Editing a nanobody against a Streptomyces proline-rich protein

Target, a proline-rich protein from Streptomyces (possibly one domain of it): MVGSPSLPATPFSLPLPRRPLAPEDRGRRWVRRWYEDELGWATAPGAPVRLVLGDRFDVLDMPLAAGLAALRHLGPASPAAAQGDRMRLPVAVGGAEELPGLLEWLEWGALDLGLVGLGAGTLIDAPLLPGAPLVGGLGPRGAAVWVRPPVPGREVESSLPALSALGGAGDAPDLVRLVTTAATECHRLRLRGTATRRPVRL

Starting nanobody, numbered sequentially along the chain: EVQLVESGGGLVQAGGSLRLSCAASGSTGIILASRWYRQAPGKQRELVASITVVDTKWYVDSVKGRFTISRDNAENTLYLQMNSLKPEDTAVYYCWDTSGNPDGDYYWGQGTQVTVSS

Folding the sequences together gives this model.
Amino acid sequence: MVGSPSLPATPFSLPLPRRPLAPEDRGRRWVRRWYEDELGWATAPGAPVRLVLGDRFDVLDMPLAAGLAALRHLGPASPAAAQGDRMRLPVAVGGAEELPGLLEWLEWGALDLGLVGLGAGTLIDAPLLPGAPLVGGLGPRGAAVWVRPPVPGREVESSLPALSALGGAGDAPDLVRLVTTAATECHRLRLRGTATRRPVRL
Amino acid sequence: EVQLVESGGGLVQAGGSLRLSCAASGSTGIILASRWYRQAPGKQRELVASITVVDTKWYVDSVKGRFTISRDNAENTLYLQMNSLKPEDTAVYYCWDTSGNPDGDYYWGQGTQVTVSS
């Protein structure tokens, strides 16, 4: 047991010194600067730190289990974030707008898969970074984390799934392959939820 | 309620080894990421190592090559193998988990003391 008692309230002092930033404020400043300087990704003002979608990247948002299954079928170049029971996969700008047409073309139609494109006009909580302090004031949905972090650098677009990457066997999967895998896994989750109850006619 | 309990700390000579464990009890769901933090006297808590649900690992530069993070999902236990310990590794070590449940909860352990004598 450390013998240090609870400290009294900070002694009153006059004139008040200029206060240094609280650890949480310095941590948020560090995280904001890292995203903006190392990745070139815009952040929204305020707390918690949030990423602006539609500028440098869009996001495919899906149930966590579907995203984990899909990610294991995709190469290591596809970054992946998670928060709570959602997986968030950064994709090239325009991917959110392309998703409905891709789902129609792949014959998934308007099925409620829980697979959502997020683009301009939306924000996500900035995932915690390796090496950053764990800042206070995490968002109401708890900590967002990178399960597979993006590679640092200002030209990250080559690591993001895109429609223009069709047929590539290279560094990142194309958007069509990602959507195909994600939709399949979302559908499998729906069927498993149904299968744990009395069978119903499909 | 999830509880994280660290163990394996103690006093060790410089150059020695310790293996820290962090056992989770209660319902955790999918663990998205697990981390070891440490806090030396008079210092802020710092991230030492992390591991994600897809086995992506990260280490602070001062421990690279000496520390290894791992997770046994069957035992729901996080480990930190610490080799070639130095006096500057002296700290209270904490585990931290975040779960993929709908609430998105995260949890801290209570800490285990590691003391490295010169």

All structures and binding outcomes here are computed predictions, not measurements.

1. P102V and Y106G, both in CDR3, give a large predicted loss. In the parent, here the starting nanobody, Pro102 rests against target Asp85 and Tyr106 against target Leu138. The edited binder has no reliable placement. Removing both a rigid proline and an aromatic ring may loosen the loop, but the effects cannot be separated.

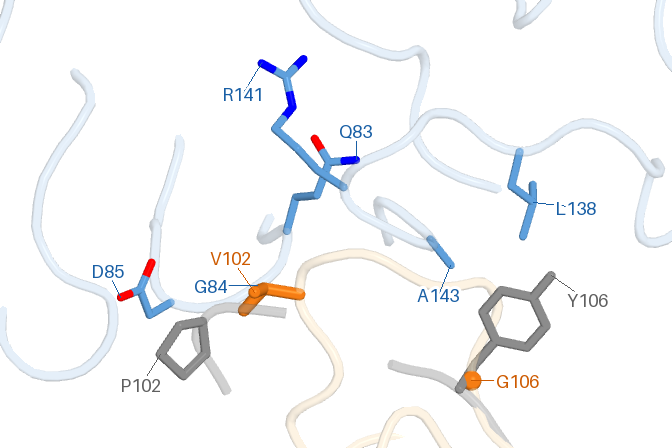
P102V and Y106G overlaid on the parent's pose near target Asp85 and Leu138, with old side chains gray, new ones orange and target residues blue. Each close-up shows one of several predicted models, with close polar atoms joined by dashes; a bond that most other predictions lack is treated as absent in the text.

2. T52I in CDR2 also brings a large predicted loss. Binder Thr52 both touches target Val147 and hydrogen-bonds to its backbone. Isoleucine keeps the touch but has no hydroxyl for the bond. Binder Arg35 gains a backbone bond to target Leu129, while Thr56 and Thr98 lose target Pro149 and Val145, respectively. Position 52 appears to need a small polar side chain.

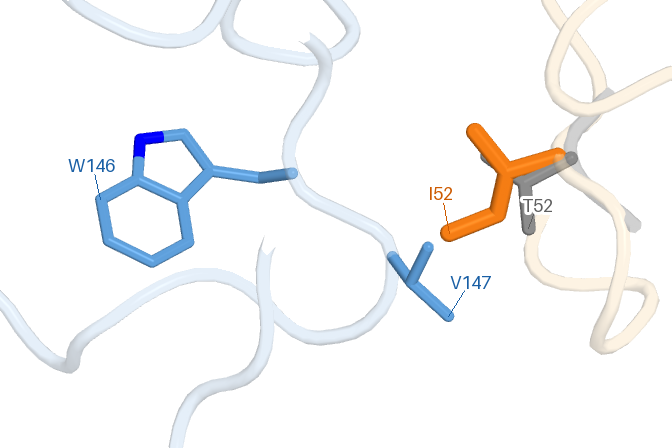
T52I beside target Trp146 and Val147, with the parent overlaid on the new pose.

3. With V54G in CDR2, the predicted loss is large. The parent's Val54 lies against target Val147, and without it the model finds no convincing pose. Glycine removes a hydrophobic contact and frees the backbone, either of which could unsettle the loop.

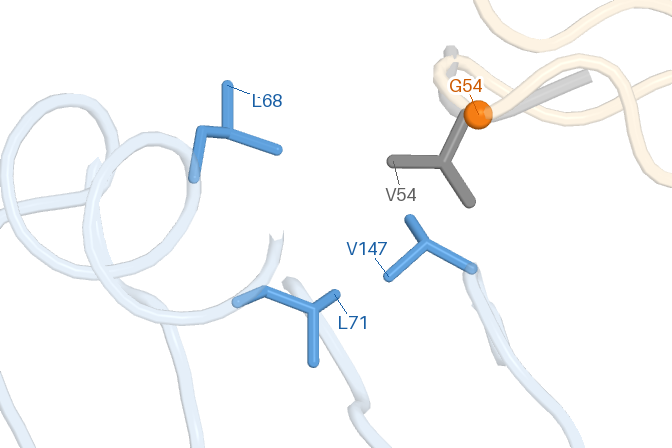
V54G overlaid on the parent's pose, with target Leu68, Leu71 and Val147.

4. V53Q, next door in CDR2, produces a large predicted loss. Binder Val53 bridges target Leu68, on a helix, and Val147, on a strand. The glutamine design cannot be placed with confidence, probably because a longer, polar side chain suits this greasy patch poorly.

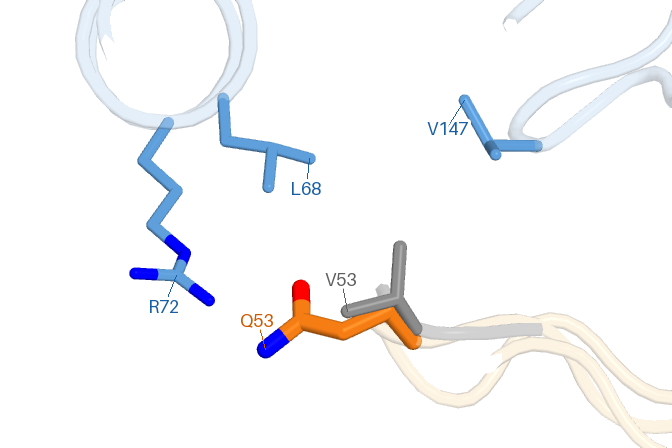
V53Q overlaid on the parent's pose, with target Leu68, Arg72 and Val147.

5. D103N in CDR3 leads to a large predicted loss. Binder Asp103 only grazes target Arg141 and Gly142, yet its neutral counterpart leaves no dependable pose. Attraction to the arginine may matter, though such light contacts do not explain the size of the effect.

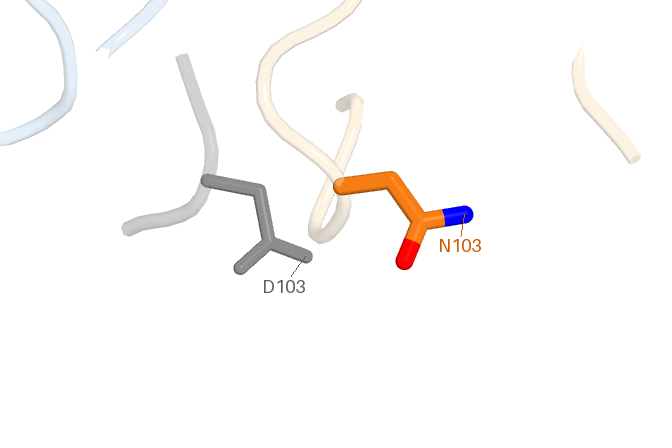
D103N overlaid on the parent's pose, with no target residue near enough to draw.

6. G29S in CDR1 yields a predicted gain. Neither glycine nor serine touches the target steadily, and elsewhere binder Ile30 loses target Leu68 and binder Tyr37 loses target Leu134. The contacts do not account for the gain; serine may restrict the loop to a useful shape. This design becomes the parent.

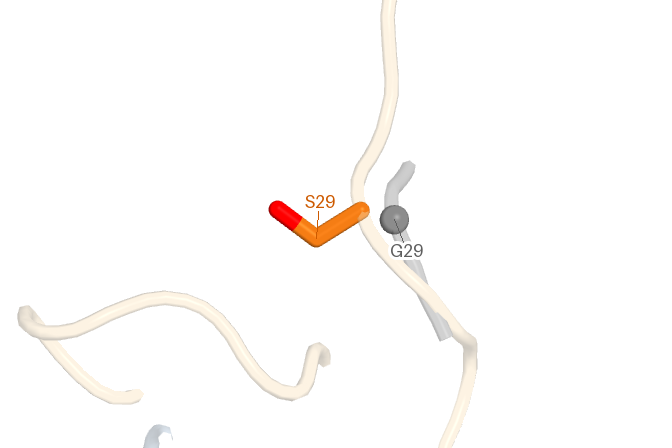
G29S, with no target residue near enough to draw.

7. T98L and P102K in CDR3 together make a predicted gain. Binder Leu98 meets target Val145 as threonine did, while Lys102 only brushes target Asp85, where proline sat more firmly. Binder Ile30 recovers target Leu68, but Ala33, Leu47 and Trp96 give up target Val145, Pro130 and Leu128, respectively. Leucine plausibly matches the nonpolar valine better, and lysine puts a positive charge near an aspartate, but neither edit can be credited alone. Both join G29S in the new parent.

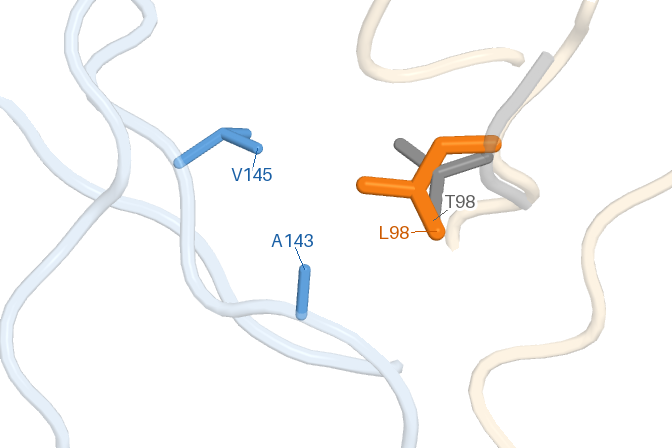
T98L with target Ala143 and Val145.

8. A large predicted loss follows G104S in CDR3. The parent's Gly104 skims target Gly84, Arg141 and Gly142. Serine hydrogen-bonds to the Gly84 backbone and presses against Gly142, so the design fares worse despite closer contact. The loop may depend on a backbone conformation that glycine adopts more easily.

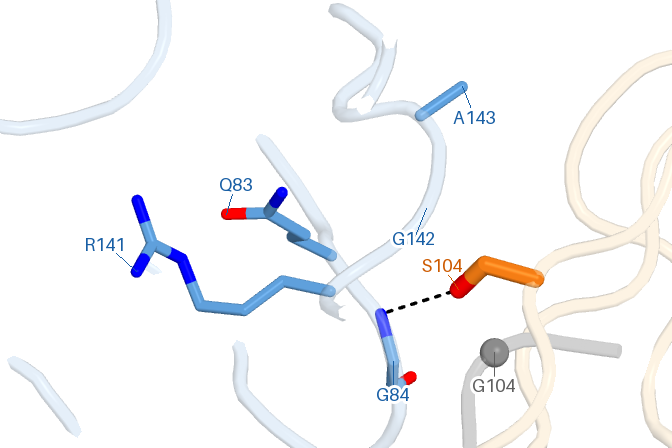
G104S with target Gly84, Arg141 and Gly142.

9. T56I in CDR2 leaves predicted binding essentially unchanged. Binder Thr56 hydrogen-bonds to the backbone of target Val147 and leans on Pro149, and isoleucine retains only the proline contact. Unlike the bond from Thr52, this one seems dispensable, or is offset by the added nonpolar surface. The parent keeps threonine.

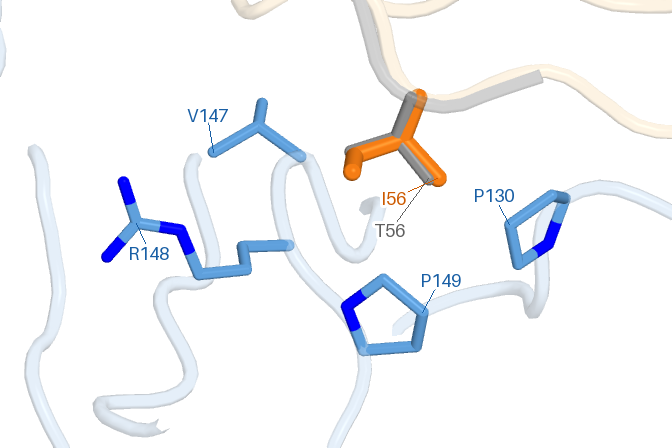
T56I with target Val147 and Pro149.

10. Pairing L98M with G100R in CDR3 causes a large predicted loss. Binder Met98 still meets target Val145, but Arg100 finds no steady partner where glycine lightly touched target Leu64, Gly84 and Asp85. The pose shifts: binder Leu47 gains target Pro130, while Ile30 leaves target Leu64 and Leu68, and Leu32 leaves target Ala82. Arginine's bulk may push CDR1 away, though methionine could contribute.

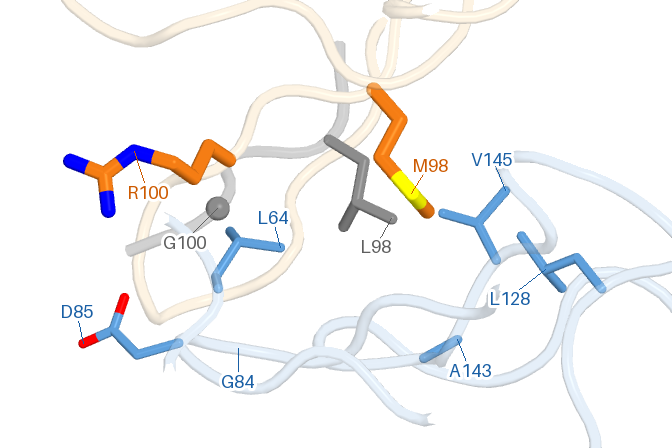
L98M and G100R with target Leu64, Gly84, Asp85 and Val145.

11. G100N alone gives a predicted loss. Asparagine settles against target Leu64, which glycine only grazed. However, binder Ile30 and Val53 both lose target Leu68, and the backbone-to-backbone hydrogen bond between binder Asn101 and target Asp85 disappears. Making room for a side chain here seems to cost more than the new contact returns.

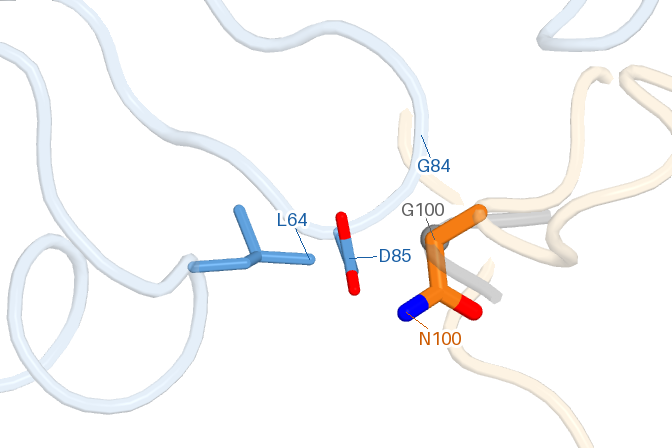
G100N with target Leu64, Gly84 and Asp85.

12. For R35F in CDR1 with S50Y in CDR2, the result is a large predicted loss. In the parent, Arg35 hydrogen-bonds to the backbone of target Leu129, Pro130 and Ala132, and Ser50 to that of Pro130. Phe35 instead lies against target Leu128, and Tyr50 hardly reaches Pro130. This target loop probably needs well-placed hydrogen-bond donors more than aromatic surface, although each edit's share is unknown.

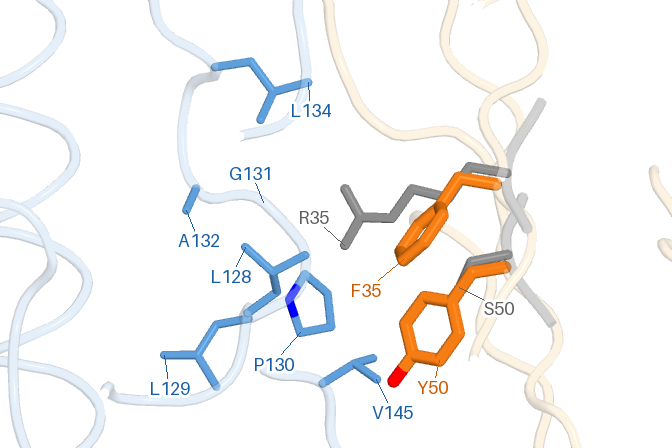
R35F and S50Y with target Leu128, Leu129, Pro130 and Ala132.

13. G104D in CDR3 comes out as a large predicted loss. Aspartate keeps none of glycine's light contacts, and the pose moves. Binder Ile30 and Val53 part from target Leu64 and Leu68, respectively, and Arg35 loses its bond to target Leu129. Since neutral serine also fares badly, losing glycine is a likelier cause than charge alone.

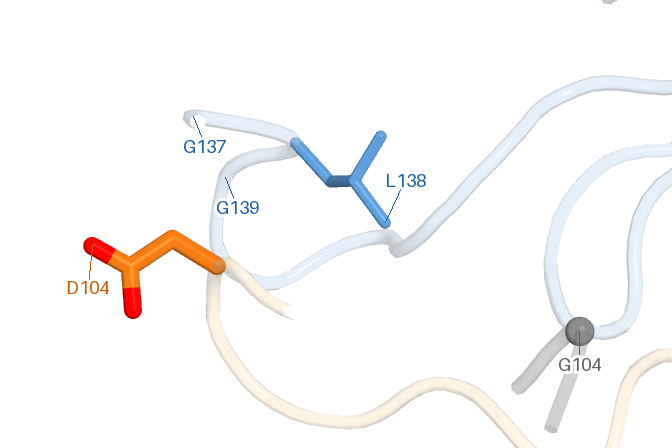
G104D near target Gly137, Leu138 and Gly139, with the parent overlaid on the new pose.

14. T56R in CDR2 incurs a large predicted loss. Where threonine engaged target Val147 and Pro149, arginine leaves the binder without a trustworthy pose. Isoleucine gave up the hydrogen bond at no evident cost, so the trouble is more likely arginine's length, or its positive charge near target Arg148.

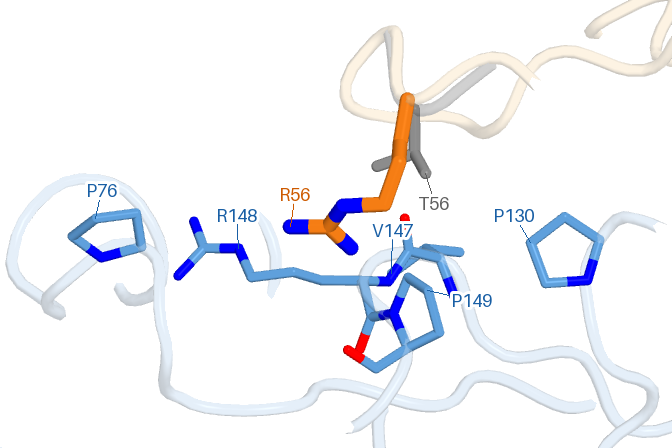
T56R overlaid on the parent's pose, with target Val147, Arg148 and Pro149.

15. T52R and V54L in CDR2 amount to a large predicted loss. Both parent residues sit against target Val147, with Thr52 also bonding to its backbone, and the edited design has no reliable placement. Larger side chains may crowd this strand, and losing the Thr52 hydroxyl echoes design 2, but neither edit is isolated.

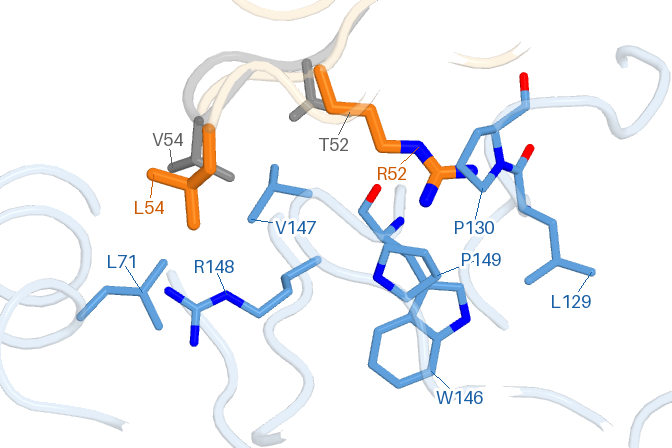
T52R and V54L overlaid on the parent's pose, with target Leu71, Trp146 and Val147.

16. L98W in CDR3 registers a predicted loss. Tryptophan keeps leucine's contact with target Val145 and extends to Ala143, but binder Leu32 loses Val145. Binder Arg35 trades its backbone bond with target Leu129 for one with Gly137, and binder Trp96 picks up target Leu138. The large ring seems to fit at its neighbours' expense.

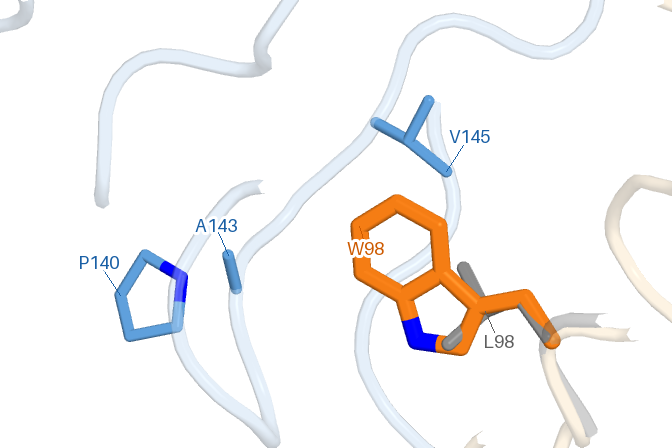
L98W with target Pro140, Ala143 and Val145.

17. The predicted loss from G100Y in CDR3 is large. Tyrosine turns glycine's faint contacts with target Leu64 and Asp85 into firm ones, and binder Leu47 gains target Pro130. Meanwhile binder Ile30 and Leu32 lose target Leu64 and Val145, respectively, and Arg35 loses its bond to target Leu129. As with asparagine, added bulk appears to displace existing contacts.

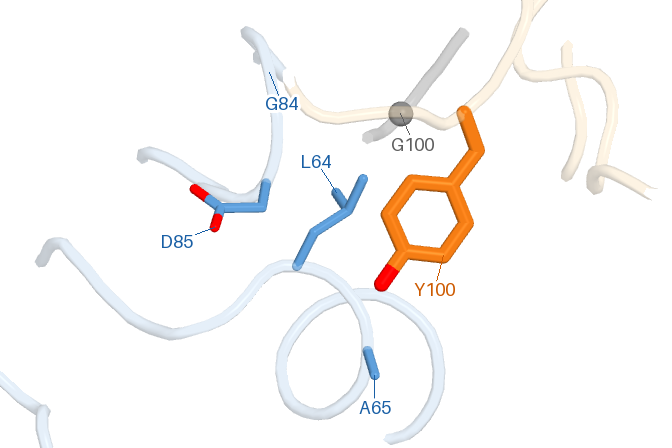
G100Y with target Leu64, Gly84 and Asp85.

18. T56Y in CDR2 with Y106M in CDR3 shows no appreciable predicted change. Binder Tyr56 stays against target Pro149 without threonine's bond to Val147, and Met106 drops tyrosine's marginal contact with target Leu138. Unless the edits offset each other, position 56 accepts an uncharged ring and Tyr106 contributes little in this parent. Neither edit is carried forward.

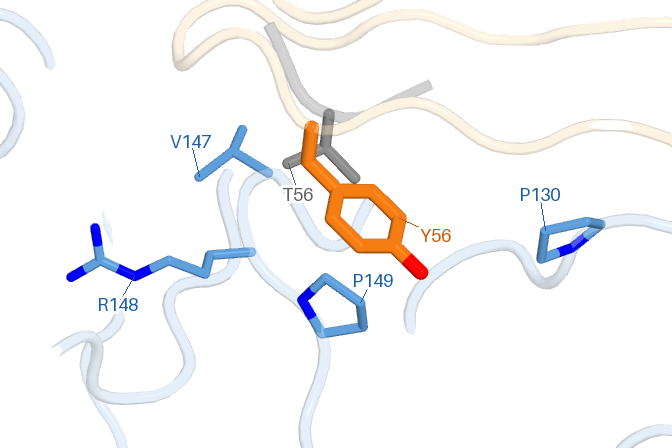
T56Y with target Val147, Arg148 and Pro149.

The best overall is design 7, which carries G29S, T98L and P102K. It has a confidently modelled interface and a large predicted gain over the start.

Final sequence: EVQLVESGGGLVQAGGSLRLSCAASGSTSIILASRWYRQAPGKQRELVASITVVDTKWYVDSVKGRFTISRDNAENTLYLQMNSLKPEDTAVYYCWDLSGNKDGDYYWGQGTQVTVSS

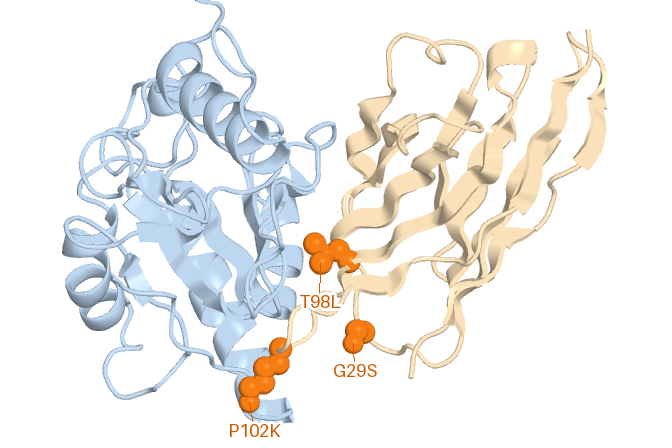
The whole final complex, with the target pale blue, the binder pale orange and side chains that differ from the start as orange spheres.

The predictions favor a binder that covers the target's hydrophobic patch of Leu64, Leu68, Val145 and Val147 with moderately sized aliphatic side chains: Ile30, Leu32, Val53, Val54 and Leu98. Around this patch they favor hydrogen bonds to the target's backbone, from binder Thr52 to Val147, from binder Arg35 and Ser50 to the loop spanning Leu129 to Ala132, and between the backbone of binder Asn101 and Asp85. Binder Tyr37, Trp58 and Trp96 add aromatic contacts along target Pro130 to Leu134, though no edit tests them.

On the binder, the predictions also favor Ser29, Leu98 paired with Lys102, aspartate at 103, and glycine at 100 and 104, where even side chains that add contacts bring predicted losses. Position 56 tolerates the uncharged replacements tried, both of which still reach target Pro149. The changes to avoid are arginine at 56, tryptophan at 98, glutamine at 53, glycine at 54, aromatic rings at 35 and 50 together, and loss of the Thr52 hydroxyl.